# Reshaping a minibinder against isopentenyl-diphosphate Delta-isomerase

The starting design is a 69-residue minibinder that lays a helix and a small sheet against isopentenyl-diphosphate Delta-isomerase from Bacillota. All structures and outcomes here are computed predictions, untested by experiment.

Target sequence: MELWDIYDEKGKSTGKKVSKGSIFSKKEYHLAMEAWIINPDNHILIQKRSENCEVLPGIWALTTGRMISGESSLEGCIREIHEELGIAVDKKDCSFIRRIFRNNSNLIWDLYLVRIDMSTENFVLQKDEVDEVKWVTSAEFKQMLKSGILFEYPEIYEVFSYVCQIN

Starting design: MTKEKFNKLKKDYDKYTYAKLSEDGKTLSIYVMVTPPYDIVGVYKKTKDGKYKLEEIYEDKSGELKKIN

Predicted complex (target, then binder):
Amino acid sequence: MELWDIYDEKGKSTGKKVSKGSIFSKKEYHLAMEAWIINPDNHILIQKRSENCEVLPGIWALTTGRMISGESSLEGCIREIHEELGIAVDKKDCSFIRRIFRNNSNLIWDLYLVRIDMSTENFVLQKDEVDEVKWVTSAEFKQMLKSGILFEYPEIYEVFSYVCQIN
Amino acid sequence: MTKEKFNKLKKDYDKYTYAKLSEDGKTLSIYVMVTPPYDIVGVYKKTKDGKYKLEEIYEDKSGELKKIN
């Protein structure tokens, strides 16, 4: 059975582990990640949800996942990229962007910049979750946000601006 | 979203669910993590016979709940 580590409101592990369907108190958080994957041309990797999904069918998004018990968000970031995209990533190619708290969902959300130099034809996609991947320019990314086909959340604009500036 | 579609979603995303219970025990919220940070939330009210009945369905995309049923 897959377990989740519980974190407190300061982002520290409490040592408590829970399984699916557990009741969270107001001061308990679970941990997720999002990977901003960039190539040497400063293109951003996005992935398309299956058209068969009940919610957000065919929407494009960054690579995301939830931590399992016993791993850091960096370790989970690398694991999720390997599971969904078939790519082995070194820790040295990942850098922390920021941590976001979402109190309504009891969520701590760690964002990473991940540098990969690989053509999408060499990716091995997890077929039941990812229909397609694409390297997009900053202009294409911005246009896809405006058109509503890329998953939007309020913080994405500040993170996108940061990612564009470091190149 | 209909109540039937929420029940299917909850079953399909079973391993990505968690819950919150109100202090008086009368409101149960089941969170279905579709993809972080996006949740679909079913809000259940306790009936007179002690069972929980699904009343409202929300999405959380922005950090604020928006009703979708």
């Amino acid at each position: 059975m897959e377990l989740w580590d519980i974190y407190d409101e300061k982002g520290k592990s409490t040592g408590k582990k829970v399984s699916k369907g557990s009741i969270f108190s107001k001061k308990e958080y679970h941990l997720a990640m999002e990977a901003w994957i960039i190539n040497p041309d400063n293109h951003i990797l996005i992935q398309k949800r299956s058209e068969n999904c009940e919610v957000l069918p065919g929407i494009w998004a960054l690579t995301t996942g939830r931590m399992i018990s016993g791993e850091s968000s960096l370790e989970g970031c690398i694991r999720e990229i390997h599971e969904e995209l078939g790519i082995a990533v070194d820790k040295k190619d990942c850098s922390f962007i920021r941590r976001i708290f979402r109190n309504n969902s009891n969520l701590i959300w760690d964002l990473y910049l991940v540098r990969i130099d690989m053509s999408t034809e060499n990716f091995v996609l997890q077929k039941d979750e990812v229909d397609e991947v694409k390297w997009v320019t900053s202009a294409e990314f911005k246009q896809m946000l405006k058109s509503g086909i890329l998953f939007e959340y309020p913080e994405i604009y500040e993170v996108f601006s940061y990612v564009c500036q470091i190149n | 979203m209909t109540k039937e579609k929420f029940n299917k979603l909850k079953k399909d995303y079973d391993k990505y669910t968690y819950a919150k219970l109100s202090e008086d025990g009368k409101t149960l919220s089941i969170y279905v993590m579709v993809t972080p940070p996006y949740d679909i939330v079913g809000v259940y009210k306790k009936t007179k016979d002690g069972k929980y009945k699904l009343e409202e369905i929300y999405e959380d995309k922005s950090g604020e709940l928006k009703k979708i049923n």

The binder's first strand pairs, backbone to backbone, with a target loop: T17 with target G21, and A19 with target S22 and F24. Binder L9, V34, Y38 and I40 gather around target V55. The binder's P36–P37 turn rests against target A32, R102, W109 and F151, while binder K20, Y31 and G63 hydrogen-bond to target N104. Each round makes its replacements on the best design so far.

## 1. D14E+K20Q

Binder D14 forms a salt bridge with target K20, while the binder's own K20 hydrogen-bonds to target N104 and N106. In silico, D14E+K20Q should sharply lower affinity. Q20 keeps those hydrogen bonds, but E14 only grazes the target lysine. The longer acid may misplace its charge, though neither replacement is tested alone.

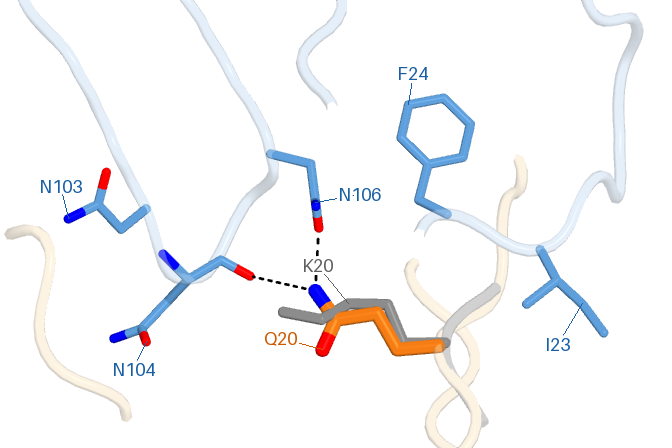
Binder K20Q near target N104 and N106, with the old side chain gray, the new one orange and target residues blue. Only one of the repeated predictions is pictured each time, with dashes for its possible hydrogen bonds; the discussion ignores those that don't recur across predictions.

## 2. K15M

Binder K15 sits in a loop, just brushing target W4 and K20. The binder with K15M should bind far less avidly than the starting design. M15 gains a backbone hydrogen bond to target K20, while binder K61 loses its bond to target R102. This hints at a shifted fit, but hardly explains so large a drop.

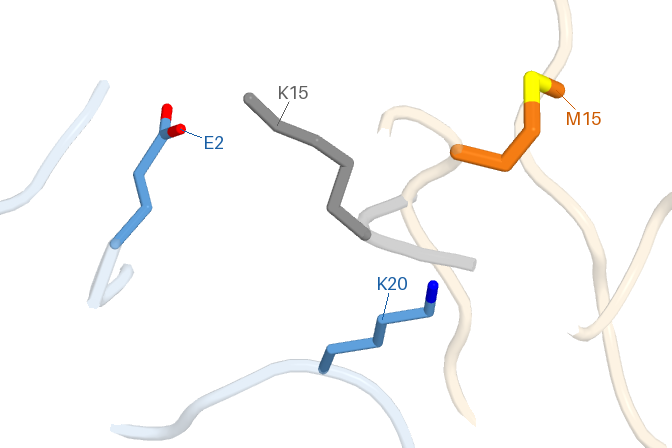
Binder K15M beside target E2 and K20.

## 3. Y16V+K61R

Binder loop residue Y16 lies against target R66, and K61, on the fourth strand, touches target F151 and R102. With Y16V+K61R, predicted association is strongly disfavored relative to the start. V16 contacts target W4 instead, and R61 adds a hydrogen bond to the target's E152 backbone. Losing the aromatic ring against arginine may be the cost, but the replacements cannot be separated.

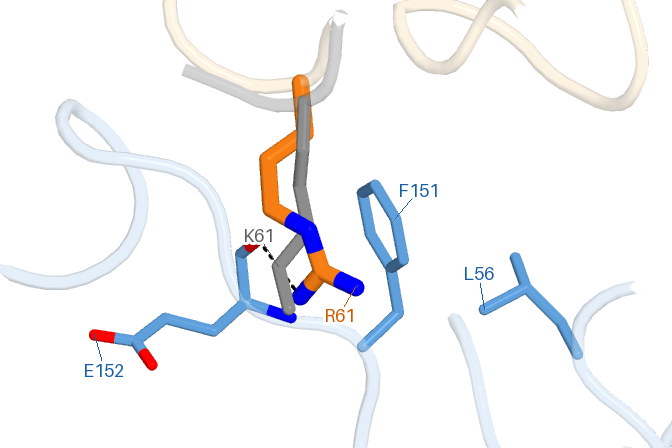
Binder K61R with target L56, F151 and E152.

## 4. Y18W+A19K+M33Q

On the binder's first strand, Y18 touches target F24 and S105, and A19 touches target I23. On the second, M33 meets target H30 and R66. Variant Y18W+A19K+M33Q has higher predicted affinity and becomes the best design so far.

W18 extends to target W4 and H30 and hydrogen-bonds to N106. K19 keeps the strand pairing and adds contact with target G21, while Q33 hydrogen-bonds to target H30 and R66. The larger indole plausibly fills this aromatic patch better, although any of the replacements could contribute.

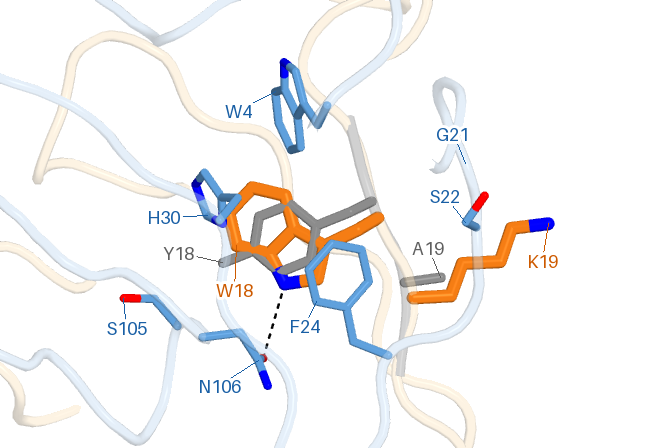
Binder Y18W+A19K among target W4, G21, F24, H30 and N106.

## 5. P37A+Y38A+K61E

Binder P37 rests on target W109 and F151, Y38 on target V55, L56 and F151, and K61 also leans on F151. With P37A+Y38A+K61E, modelled binding drops steeply. No reliable pose emerges, so new contacts cannot be read. Stripping nonpolar surface from around target F151 is a likely cause.

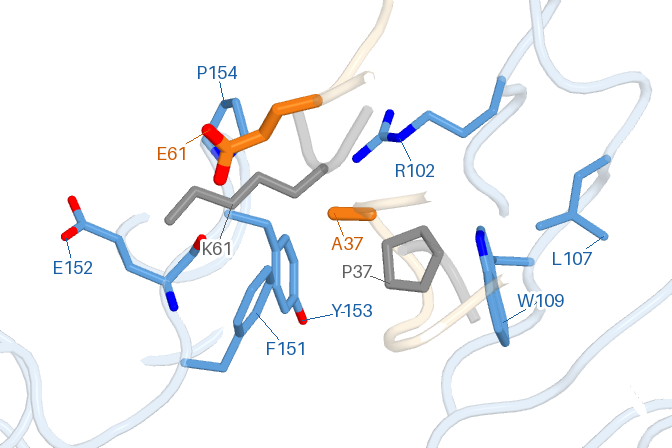
Binder P37A+K61E with target R102, W109 and F151.

## 6. L9I+K19E+Y38F

Binder L9, in the helix, and Y38 both touch target V55, while K19 lies along target G21 and I23. In silico, L9I+K19E+Y38F should greatly weaken binding. Again the binder cannot be placed with confidence. The charge reversal is the most drastic change chemically, but a branched isoleucine in the helix or the missing hydroxyl could also matter.

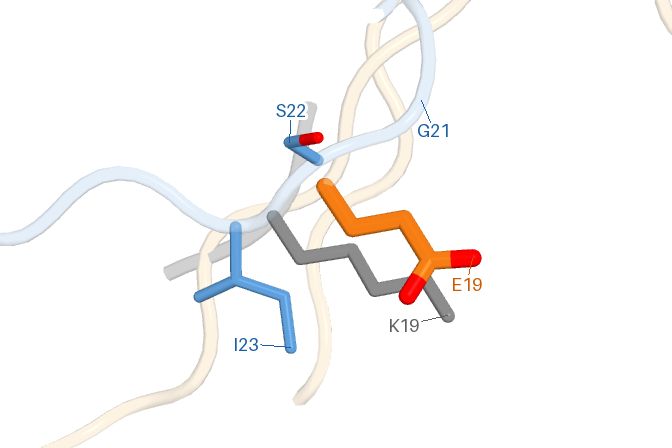
Binder K19E beside target G21, S22 and I23.

## 7. D14P+K20E

Binder D14 pairs with target K20, and binder K20 bonds to target N104 and N106. The binder with D14P+K20E should bind much less avidly than the best design so far. Its pose is too uncertain to interpret. Proline cannot form the salt bridge, and a glutamate side chain cannot donate lysine's hydrogen bonds, so either could be responsible.

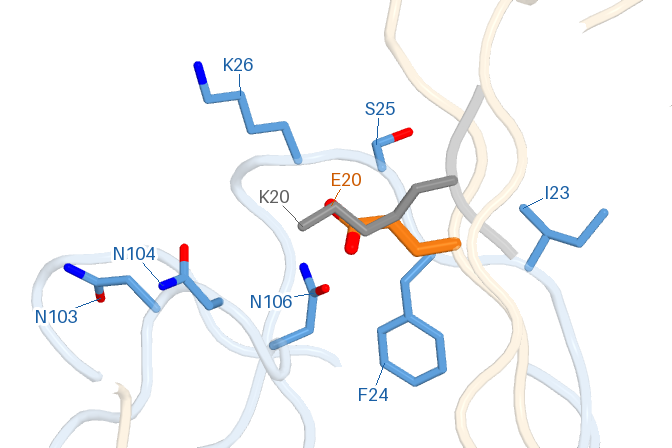
Binder K20E near target F24, K26, N104 and N106.

## 8. M1I+L9F+K19S

Binder M1 skims target V55, L9 sits against it, and K19 covers target G21 and I23. For M1I+L9F+K19S, computed association is heavily disfavored. I1 has no lasting contact, F9 still meets V55, and S19 keeps the strand pairing but leaves G21. Binder Y13 and D14 lose their bonds to target R49 and K20, perhaps because the bulkier phenylalanine displaces the helix.

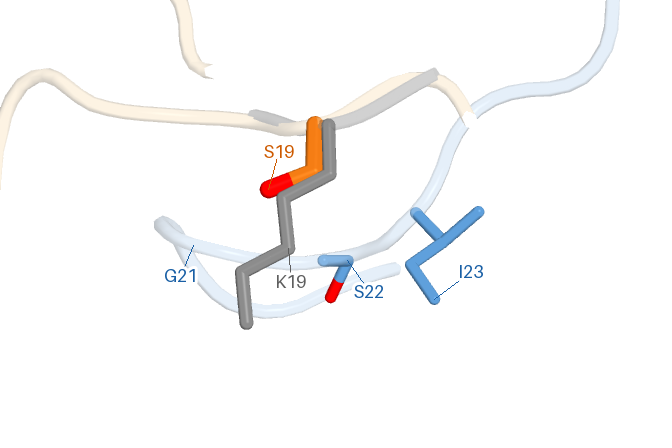
Binder K19S against target G21, S22 and I23.

## 9. P36A

Binder P36, in the turn after the second strand, nestles against target A32 and R66. Variant P36A has lower predicted affinity than the best design so far. Alanine scarcely reaches its target neighbors, and binder V34 and G63 lose backbone hydrogen bonds to the target. Proline probably both fills this space and holds the turn in shape.

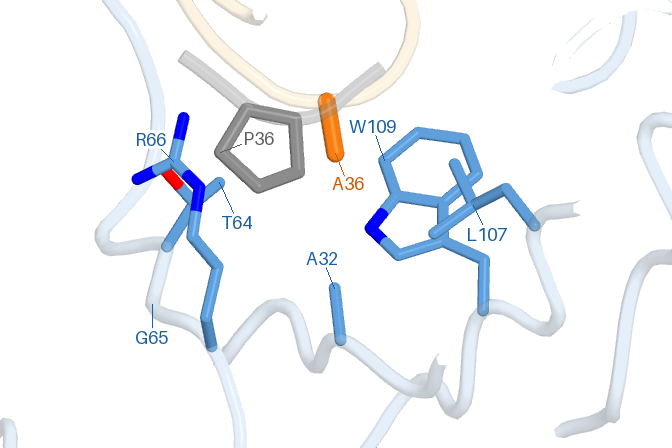
Binder P36A among target A32, T64, R66, L107 and W109.

## 10. W18T+K61I

Binder W18 spans target W4, F24, H30 and S105, and K61 touches target F151 and R102. With W18T+K61I, binding falls sharply in the model. I61 keeps the lysine's contacts and adds target Y153, whereas T18 retains only target W4 and F24. Neighboring binder T17 and K20 also lose hydrogen bonds, making the missing indole the likelier cause.

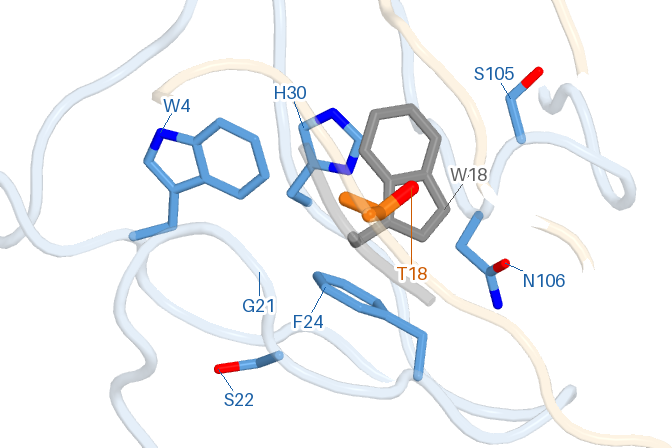
Binder W18T with target W4, F24, H30, S105 and N106.

## 11. Q33M+P37N

Binder Q33 hydrogen-bonds to target H30 and R66, and P37 lies on target W109 and F151. For the binder carrying Q33M+P37N, predicted association is favored, and both replacements are carried forward. The restored methionine rests against R66, while N37 keeps the proline's contacts and adds a hydrogen bond to target R102. A polar partner for that arginine may explain the gain, and the glutamine's hydrogen bonds appear dispensable.

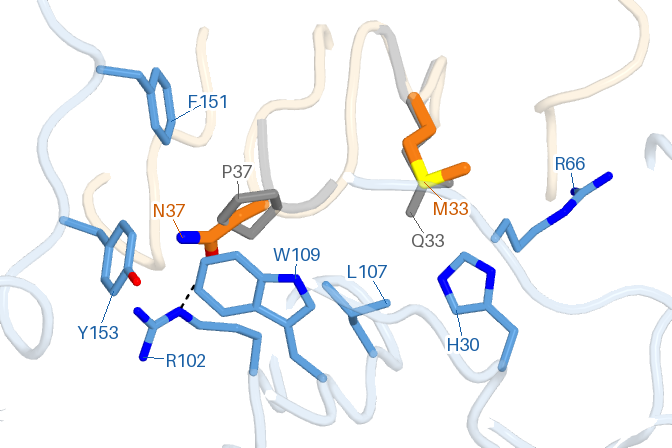
Binder Q33M+P37N with target H30, R66, R102, W109 and F151.

## 12. N37D+L65I

Binder N37 bonds to target R102, and L65, on the fifth strand, grazes target N104. In silico, N37D+L65I should leave affinity about unchanged, and it is not kept. D37 forms a salt bridge with R102 but leaves target F151, and I65 stays peripheral. Binder K5 loses its salt bridge to target E54, so gains and losses may cancel.

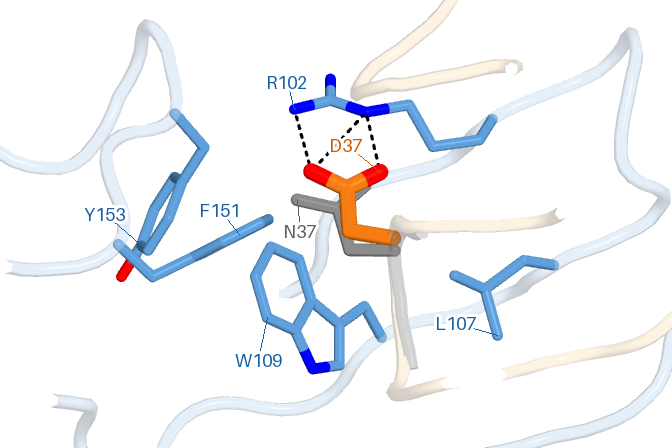
Binder N37D near target R102, W109 and F151.

## 13. D39N

Binder D39, on the third strand, makes only glancing contact with target S105. The binder with D39N should bind more avidly, and it becomes the best design so far. N39 itself remains marginal, but binder D60, S62 and G63 gain hydrogen bonds to target S105, R102 and N104 respectively, while some contacts with target R66 and N106 go. Removing a charge may let the segment around binder D60 settle against the target.

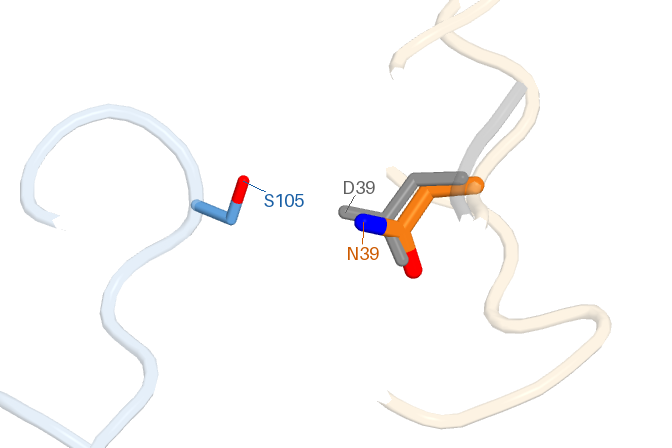
Binder D39N beside target S105.

## 14. K19E+K20I+D60S

Binder K19 pairs with the target loop, K20 bonds to the backbone of target N104, and D60 to target S105. With K19E+K20I+D60S, modelled association is strongly disfavored. None of the new residues holds a steady contact, and even the binder's helix loses bonds to target E54 and R49. K19E recurs from round 6 and is suspect, though again not isolated.

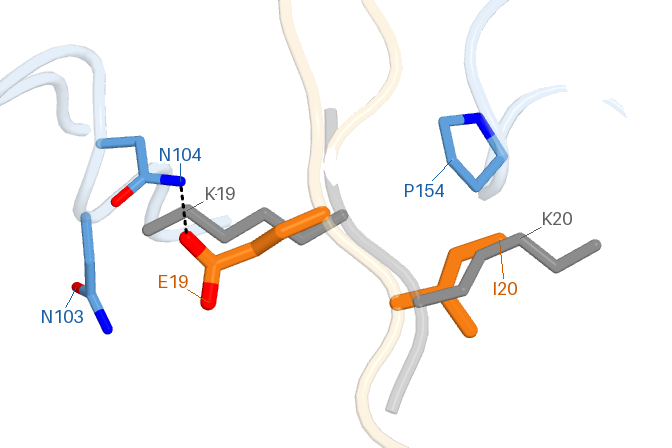
Binder K19E+K20I near target N103, N104 and P154, with the old binder laid onto the new pose.

## 15. K15M+K19M

Binder K15 lightly brushes target W4, K20 and R66, and K19 lies over target G21 and I23. Variant K15M+K19M has similar predicted affinity to the best design so far and is not adopted. M15 leans on target K20, and M19 reproduces the lysine's contacts, suggesting that length matters more there than positive charge. K15M alone was very costly in round 2, so either the changed background or M19 may offset it.

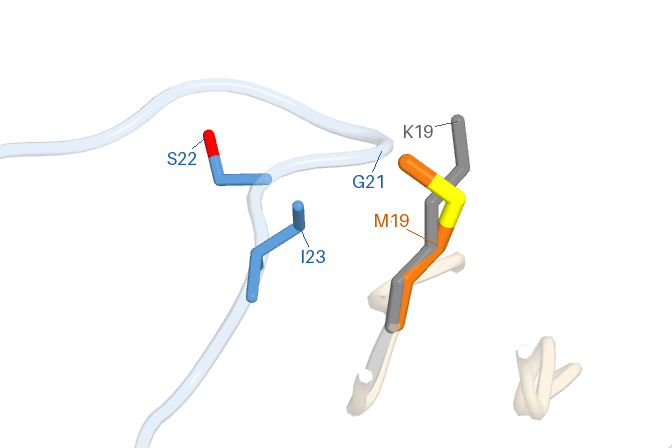
Binder K19M along target G21, S22 and I23.

## 16. M33S+I40V+D60N

Binder M33 touches target W4, H30 and R66, I40 meets target V55, and D60 bonds to target S105. With M33S+I40V+D60N, computed binding drops. S33 hydrogen-bonds to R66 and N60 to target N104 and S105, but the methionine's packing is gone and V40 falls short of V55. The new polar contacts apparently do not repay the lost nonpolar surface, and binder K20 and Y31 also lose their bonds to N104.

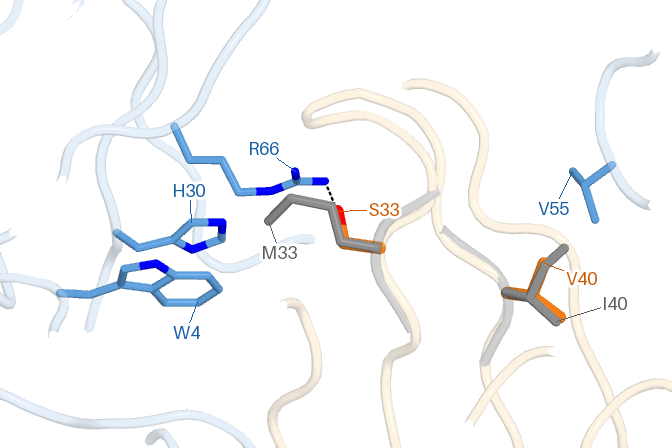
Binder M33S+I40V with target W4, H30, V55 and R66.

## 17. N39Y

Binder N39 sits just within reach of target S105. In silico, N39Y should lower affinity substantially. Tyrosine does press against S105, but binder W18 and S62 lose hydrogen bonds to target N106 and R102, and binder P36 leaves target G65. The ring may be too bulky here, nudging the interface out of alignment.

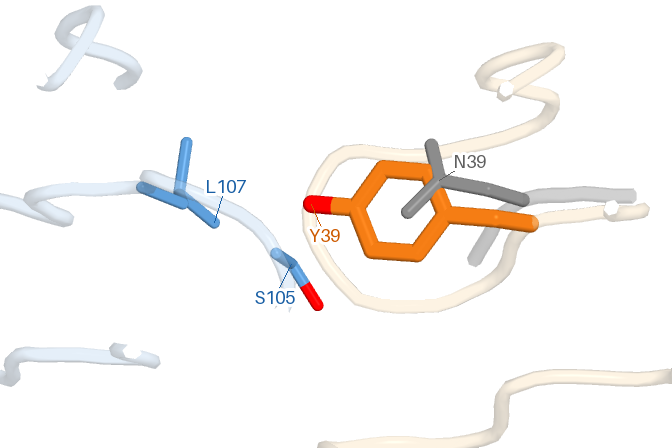
Binder N39Y beside target S105 and L107.

## What this target wants from a binder

The best design overall comes from round 13. It carries Y18W+A19K+P37N+D39N, has a confidently modelled interface, and is predicted to bind far better than the start.

Final design: MTKEKFNKLKKDYDKYTWKKLSEDGKTLSIYVMVTPNYNIVGVYKKTKDGKYKLEEIYEDKSGELKKIN

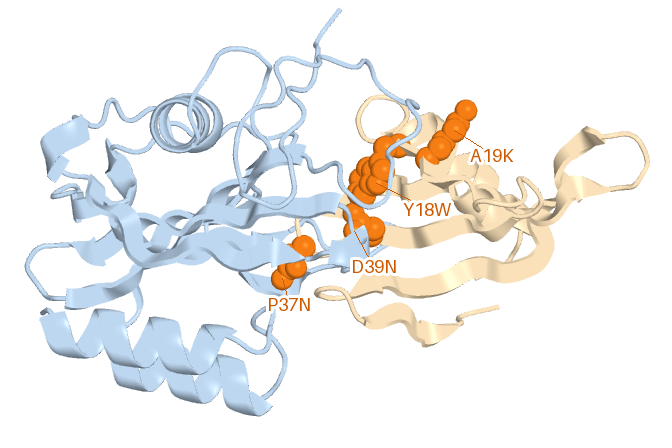
The final complex, with the target pale blue, the binder pale orange and side chains that differ from the start as orange spheres.

The predictions favor a binder strand paired with the target's G21–F24 loop, carrying tryptophan at binder position 18 for the aromatic patch and a long side chain, lysine or methionine, at 19. In the binder's turn, they favor proline at 36 and asparagine or aspartate at 37, facing target R102. At binder position 39, small, neutral asparagine does better than aspartate or tyrosine.

The favored design also keeps binder L9, V34, Y38 and I40 around target V55, binder D14 against target K20, and hydrogen-bonding groups along target N104–N106. Binder position 33 seems to need the reach of methionine or glutamine toward target H30 and R66.

The predictions argue against acids at binder positions 19 and 20, and against shrinking the side chains at 18, 33, 36, 38 or 40, though among these only position 36 is changed alone. An added contact is not reliably favored when it comes at the expense of others across the interface.